The target is a KilA-N DNA-binding domain-containing protein from Rhodobacterales, possibly just one domain of it.

Target sequence: MSAAKFGRSVGLRDHGGFIALIEAGHVSAIRQKNPKTGRQQYWLSEEEIASFHGRFVTLTTLSNETGHHRNTLKSLLEASRVARFSQDDRDFGANFLREEAIAALQ

Starting nanobody, numbered sequentially rather than by an antibody scheme: QVQLVESGGGLVRPGGSLRLSCAASGSISSIYGMGWYRQAPGKQRELVARILNSGITFYADSVKGRFTISRDNAKNAVYLQMNSLKPEDTAVYYCNALGYDPDRGDYWGQGTQVTVSS

Predicted starting complex, target first:
Amino acid sequence: MSAAKFGRSVGLRDHGGFIALIEAGHVSAIRQKNPKTGRQQYWLSEEEIASFHGRFVTLTTLSNETGHHRNTLKSLLEASRVARFSQDDRDFGANFLREEAIAALQ
Amino acid sequence: QVQLVESGGGLVRPGGSLRLSCAASGSISSIYGMGWYRQAPGKQRELVARILNSGITFYADSVKGRFTISRDNAKNAVYLQMNSLKPEDTAVYYCNALGYDPDRGDYWGQGTQVTVSS
């Protein structure tokens, strides 16, 4: 599956979001060059998709798992001081470490 | 592909109990959680209970303390123990499994009717 399609399906933007997670080394993907455009493309296996869900949640996936509305989840995570996953003072959108987010909701 | 088969619905008086079962078959490794939704006539479908592969559970506020979700990994089955049933719990209950592949989406059973009435 293309990384761009998967990232959108979990509610992350391409630029500065899911693709940035791959380029920062937090998500493994197969890199291929498009022979017509010369642009780099990322592809995910089933194992890499499962690994993302094992480590991370987004507001989209957490809403599906818990039944809470997105706004409720945002409030609960803020109240428990669970920040967006970040590296070097940048985040990758509404993406969180699974263990921290789940603990905040228990 | 994952197939979900619910059982255990029926008619019960207020204050009674029922136990719903959902057996999963097929590509079990493609799912990371199972749960129960319900839909009453004229209402939107709502999540009642969820159990993730890790064993972590979530409940709708309206069922906390009355309903318990559990899993038998050997049978690839989840159960919903429903105690202290109220007329407001009357709905079709659907088994649901969260899938990793967004092209295939989630998996759903056909539903089992639960009716709580005097």
């Amino acid at each position: 599956m293309s990384a761009a399609k998967f990232g959108r399906s979990v509610g992350l933007r391409d630029h500065g979001g899911f693709i940035a997670l791959i380029e920062a080394g937090h998500v493994s993907a197969i890199r291929q060059k498009n022979p017509k455009t010369g642009r780099q493309q990322y592809w995910l296996s089933e194992e890499e998709i499962a690994s993302f869900h094992g480590r991370f949640v987004t507001l989209t996936t957490l809403s599906n798992e818990t039944g809470h509305h997105r706004n409720t989840l945002k409030s609960l995570l803020e109240a428990s001081r669970v920040a967006r996953f970040s590296q070097d003072d940048r985040d990758f959108g509404a993406n969180f470490l699974r263990e921290e987010a789940i603990a905040a909701l228990q | 592909q994952v197939q979900l088969v619910e059982s255990g619905g029926g008619l019960v008086r207020p204050g009674g109990s029922l136990r719903l079962s959902c057996a999963a078959s097929g590509s079990i490794s493609s799912i990371y959680g199972m749960g129960w939704y319900r839909q009453a006539p004229g209402k939107q479908r709502e999540l009642v209970a969820r159990i993730l592969n890790s064993g972590i559970t979530f409940y709708a506020d309206s069922v906390k303390g009355r309903f318990t979700i559990s899993r038998d990994n050997a049978k690839n089955a989840v159960y919903l123990q429903m105690n202290s049933l109220k007329p407001e719990d009357t709905a079709v209950y659907y088994c649901n499994a969260l899938g990793y592949d967004p092209d295939r989406g989630d998996y759903w059973g056909q539903g089992t009717q639960v009716t709580v009435s005097s």

All structures and binding outcomes here came from computation, and none was measured in an experiment.

The first round made the substitution N53D in the nanobody's CDR2, and predicted binding was essentially unchanged. Neither Asn53 nor Asp53 held a steady contact with the target, so the new negative charge had no obvious partner. The starting sequence remained the working design.

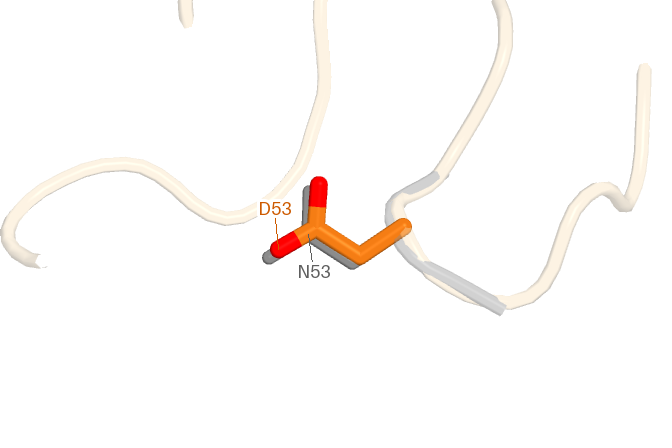
N53D, with no target residue near enough to draw; close-ups show old side chains in gray, new ones in orange and target residues in blue. In every panel, a dashed line is a polar contact in that particular model; a bond that most other predictions lack is treated as absent in the text.

Y100F and D103K came next, both in CDR3, and predicted binding was far weaker. Tyr100 had rested against the target's Ile49, Ala50 and His53, while Asp103 had formed a salt bridge with its Lys5. The variant could not be placed reliably and was dropped. Putting a lysine opposite Lys5 may have caused repulsion, but the loss of the tyrosine hydroxyl could also have mattered.

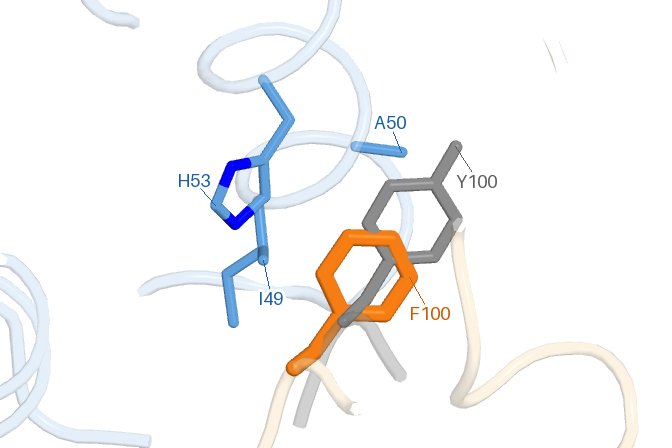
Y100F beside the target's Ile49, Ala50 and His53.

With T57L and F58M in CDR2, predicted binding was sharply reduced. The backbone of Thr57 had hydrogen-bonded to the target's Gln106, and Phe58 had lain against its Thr66 and Ile102. No dependable binding arrangement emerged, and neither substitution was kept. Leucine retains the backbone groups, so trading a flat ring for flexible methionine was a plausible cause, though this round could not separate the two.

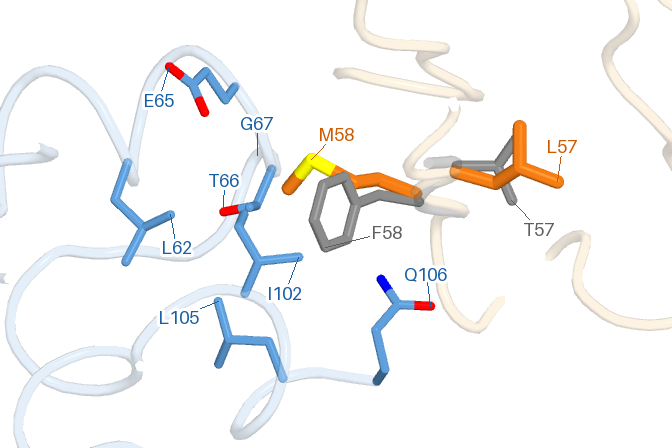
T57L and F58M overlaid on the earlier pose, near target residues including Thr66, Ile102 and Gln106.

F58I, tried alone, was expected to reduce affinity greatly. The model no longer settled on a clear complex, so Phe58 stayed. Isoleucine is hydrophobic too, which suggested that the surface formed by the target's Thr66 and Ile102 needed the reach or flat face of a ring.

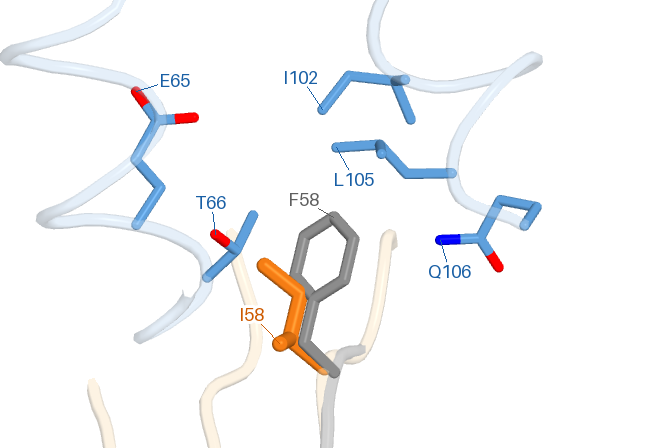
F58I overlaid on the earlier pose, with the target's Glu65, Thr66, Ile102, Leu105 and Gln106.

After D101N in CDR3, predicted binding was improved, and Asn101 entered the working design. Both the aspartate and the asparagine only grazed the target's Met1, so the contacts did not explain the gain. The substitution removed a charge while preserving size, and a neutral residue may simply have suited this edge of the interface better.

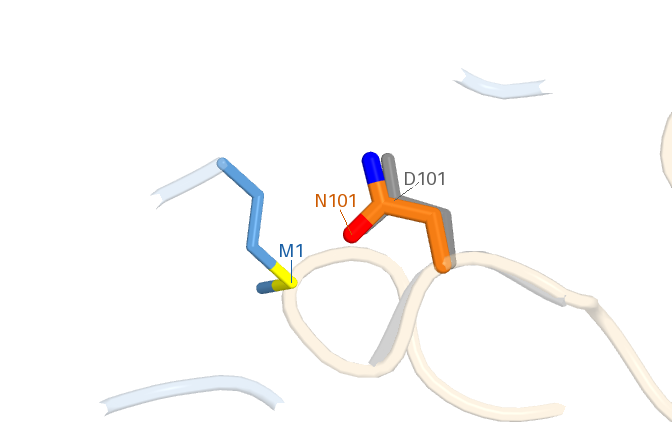
D101N next to the target's Met1.

The following round combined P102V and D103W, which left predicted binding much weaker. Pro102 had nestled against the target's Met1, Phe6 and Ser9, and Asp103 had touched Met1 while pairing with Lys5. The variant had no trustworthy pose and was set aside. It had both freed the backbone from proline's constraint and swapped a small acid for a bulky ring, and either might have disturbed the loop.

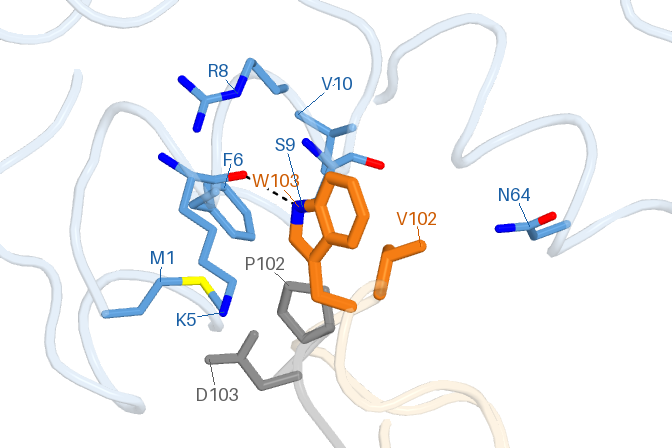
P102V and D103W among target residues including Met1, Lys5, Phe6 and Ser9.

I56T in CDR2 and D103S in CDR3 were together expected to enhance affinity, and both were carried forward. Each actually loosened its own contacts. Thr56 only brushed the target's Ile102, where Ile56 had sat firmly, and Ser103 gave up the salt bridge for light contact with Met1, Lys5 and Ser9.

Elsewhere, the binder's Tyr32 gained a hydrogen bond to the target's Glu65, Phe58 reached that same glutamate, and Asn101 closed in on Met1 as Pro102 left it. The smaller side chains may have let the nanobody settle more favorably, although neither could be credited alone.

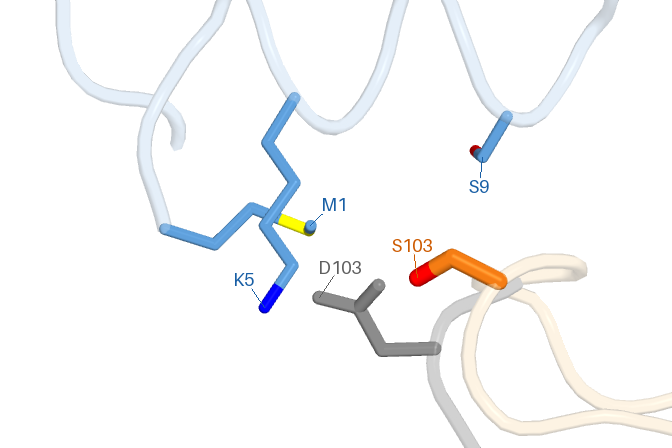
D103S with the target's Met1, Lys5 and Ser9, the old binder overlaid on the new pose.

Y32A in CDR1 reduced predicted binding by a large margin and was discarded. Tyr32 had leaned on the target's His53 and Glu65 and hydrogen-bonded to the latter. Alanine made no lasting contact, and the nanobody adopted a different pose, suggesting that the tyrosine helped set its orientation.

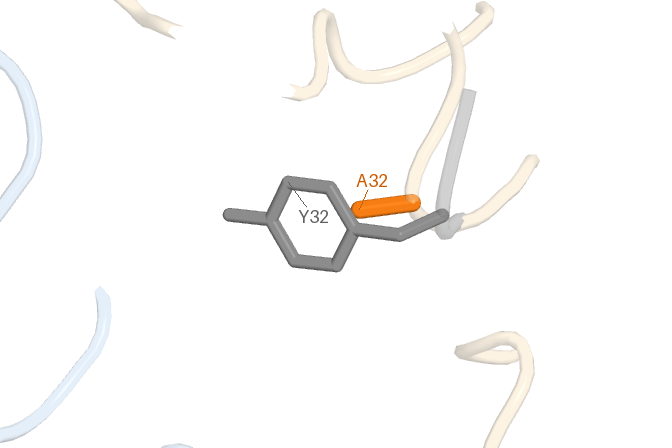
Y32A with the old binder overlaid on the new pose and no target residue close enough to draw.

For S103N, predicted binding was considerably weaker, so serine was retained. Asn103 pressed against the target's Met1 and Lys5 more closely than Ser103 had, but the neighboring Pro102 lost the contact it had by then made with Val10. The amide may have nudged the loop out of place. Size alone was an incomplete explanation, since the similarly sized aspartate had been accommodated earlier, albeit with a salt bridge.

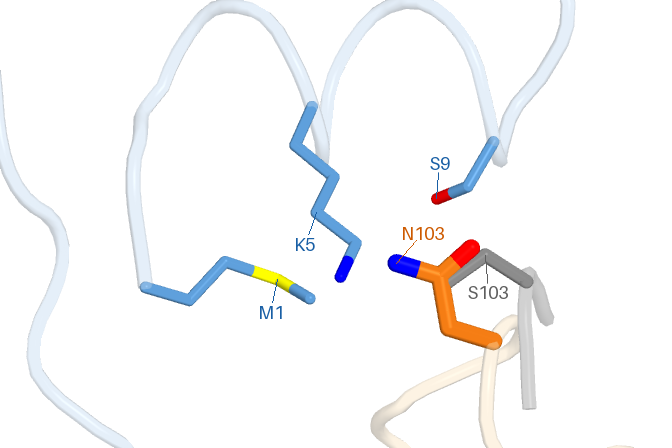
S103N beside the target's Met1, Lys5 and Ser9.

Pairing R50V in CDR2 with N101W in CDR3 greatly reduced predicted binding. Arg50 had hydrogen-bonded to the backbone of the target's Asn64 and Glu65, which a valine side chain cannot do, and tryptophan added considerable bulk where Asn101 had met Met1. Either could have accounted for the lack of a convincing complex, and both were rejected.

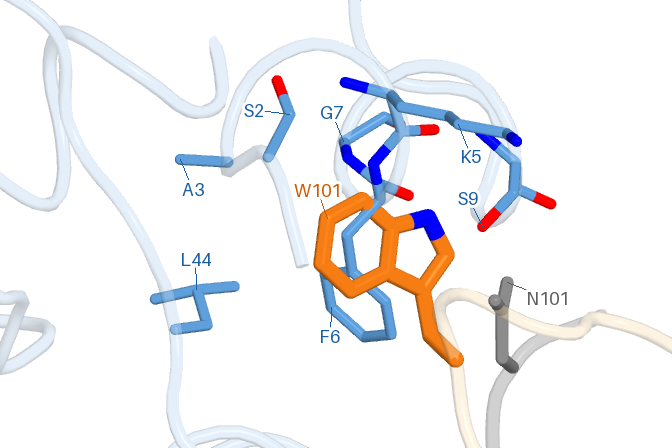
N101W overlaid on the earlier pose, near target residues including Ser2, Lys5, Phe6 and Ser9.

G99L and P102I, both in CDR3, gave weaker predicted binding and were not kept. Position 99 had no stable target contact as either glycine or leucine. Ile102 of the binder still met the target's Ser9 and Val10 but lost proline's contact with Phe6. Replacing a glycine and a proline also changes which backbone shapes a loop favors, so the cost may have been partly conformational.

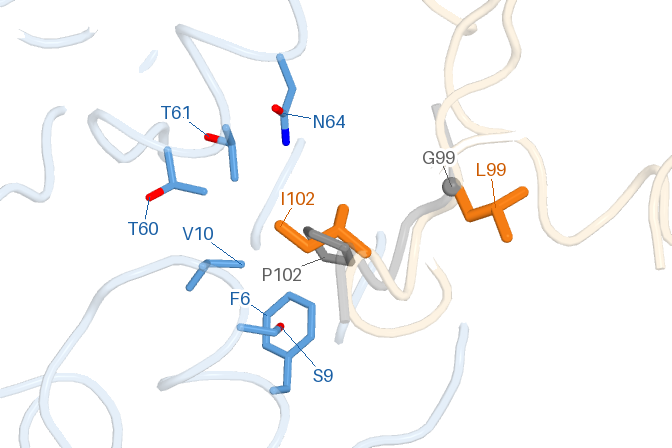
G99L and P102I with target residues including Phe6, Ser9 and Val10.

The CDR2 substitution L52Y was expected to reduce affinity severely, and Leu52 stayed. Leucine had lain against the target's Glu65, whereas the tyrosine variant found no well-defined placement. With Tyr32, Arg50 and Phe58 also gathered around that glutamate, there was perhaps no room for another ring.

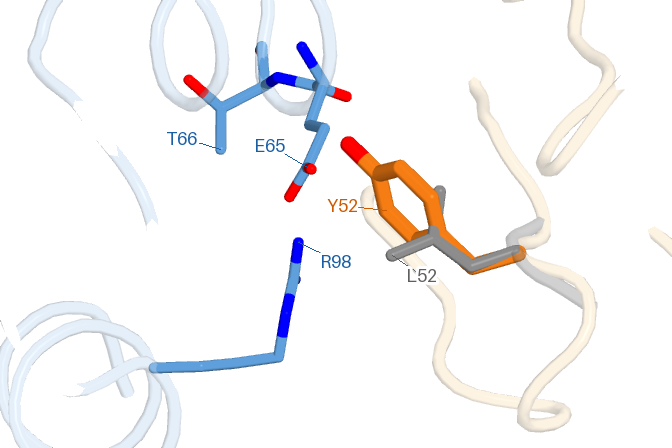
L52Y overlaid on the earlier pose, with the target's Glu65, Thr66 and Arg98.

With P102Y in CDR3, predicted binding was stronger, and the tyrosine joined the working design. Proline had contacted the target's Phe6, Ser9 and Val10. Tyrosine let go of Phe6, kept the other two and extended to His53, Thr60, Thr61 and Asn64, while Ser103 drew closer to Lys5. A long ring with a polar tip probably suited this largely polar surface, bridging helices that proline was too short to span.

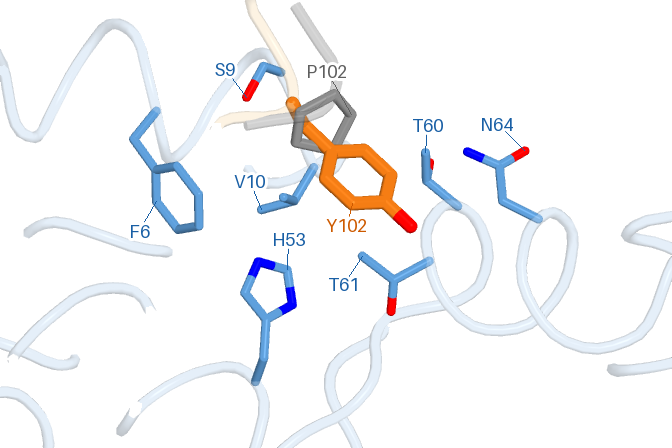
P102Y among the target's Phe6, Ser9, Val10, His53, Thr60, Thr61 and Asn64.

L52P and Y102W were then introduced together, and predicted binding was drastically reduced. They replaced both the leucine against the target's Glu65 and the tyrosine stretching from Ser9 to Asn64, and the modelled complex became unreliable. Proline may have distorted CDR2, or tryptophan may have been too wide for the tyrosine's site. Neither was adopted.

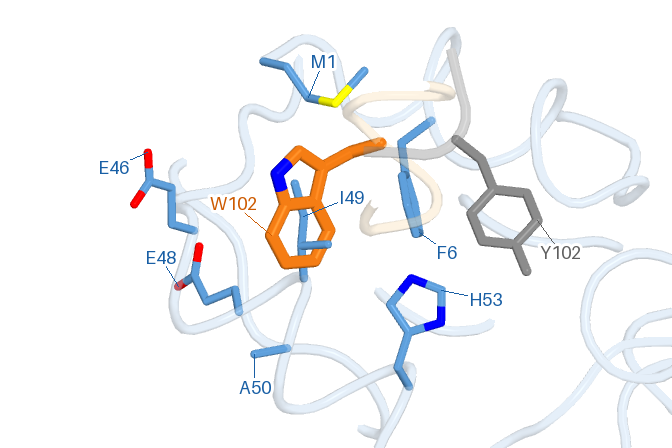
Y102W overlaid on the earlier pose, near target residues including Phe6, Ile49, Ala50 and His53.

F58I returned alongside S103E, and predicted binding was far weaker. Phe58 had been covering the target's Glu65, Thr66 and Ile102, and Ser103 had sat against Lys5. Glutamate could in principle pair with that lysine, but no credible pose formed and the pair was dropped. Since F58I had been very costly alone, the round said little about glutamate.

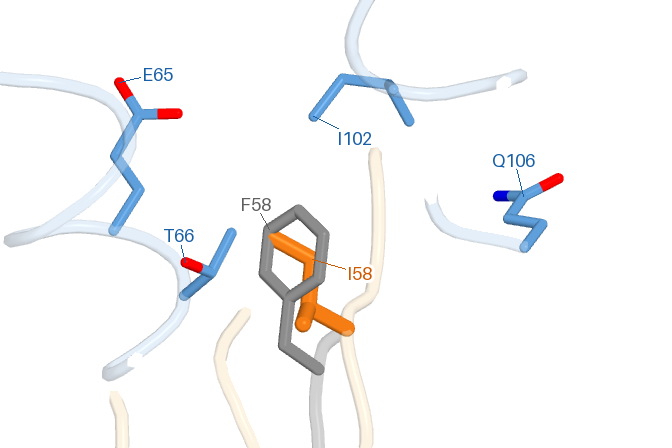
F58I with the target's Glu65, Thr66, Ile102 and Gln106.

Under F58Y, predicted binding was reduced, so phenylalanine remained. Tyr58 preserved the contacts with the target's Glu65 and Thr66 but lost Ile102. The ring apparently sufficed to hold a pose, while the added hydroxyl may have been a poor neighbor for the nonpolar isoleucine.

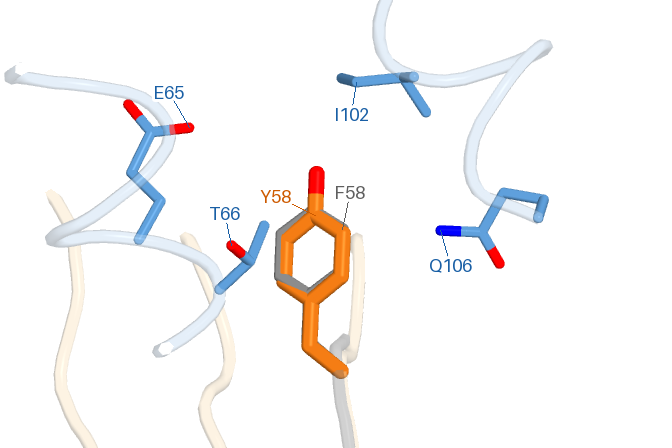
F58Y with the target's Glu65, Thr66, Ile102 and Gln106.

Y32I in CDR1 was expected to reduce affinity substantially and was not carried forward. Isoleucine could not reproduce tyrosine's hydrogen bond to the target's Glu65 or its flat face against His53, and the nanobody's placement became uncertain. Together with the alanine result, this suggested a need for the ring, the hydroxyl or both.

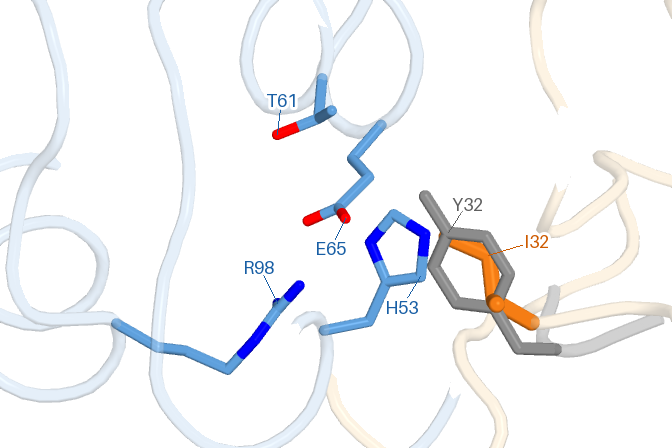
Y32I beside the target's His53, Thr61, Glu65 and Arg98.

The best design overall was the one from the P102Y round, carrying I56T, D101N, P102Y and D103S. Its predicted binding was far stronger than that of the starting nanobody, and its interface was modelled with confidence.

Final sequence: QVQLVESGGGLVRPGGSLRLSCAASGSISSIYGMGWYRQAPGKQRELVARILNSGTTFYADSVKGRFTISRDNAKNAVYLQMNSLKPEDTAVYYCNALGYNYSRGDYWGQGTQVTVSS

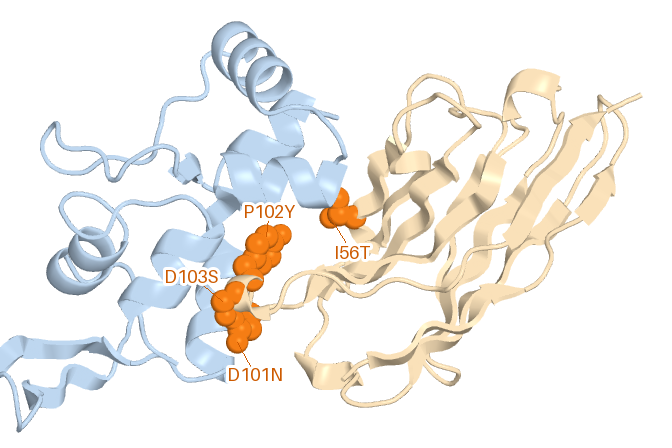
The final complex, with the target in pale blue, the binder in pale orange and the side chains that differ from the start as orange spheres.

The predictions favored a binder that surrounded the target's Asn64, Glu65 and Thr66. That meant tyrosine at binder position 32 to hydrogen-bond with Glu65, leucine at 52, and phenylalanine at 58 to reach the target's Ile102. The binder's Arg50 supplied hydrogen bonds to the target backbone, and its Leu47 and Leu98 added packing, though none of these three was tested alone.

In CDR3, the predictions favored a tyrosine at 102 spanning the target's helices, flanked by small, neutral, polar residues: Asn101 against Met1 and Ser103 against Lys5. Tyr100 lay beside them on the target's Ala50 and His53. The original salt bridge to Lys5 was dispensable, at least when Thr56 accompanied its loss.

The substitutions to avoid, by these predictions, were alanine or isoleucine at 32, tyrosine at 52, isoleucine or tyrosine at 58, and asparagine at 103. Tryptophan at 101, 102 or 103 also appeared only in variants with much weaker predicted binding, but always alongside a second substitution.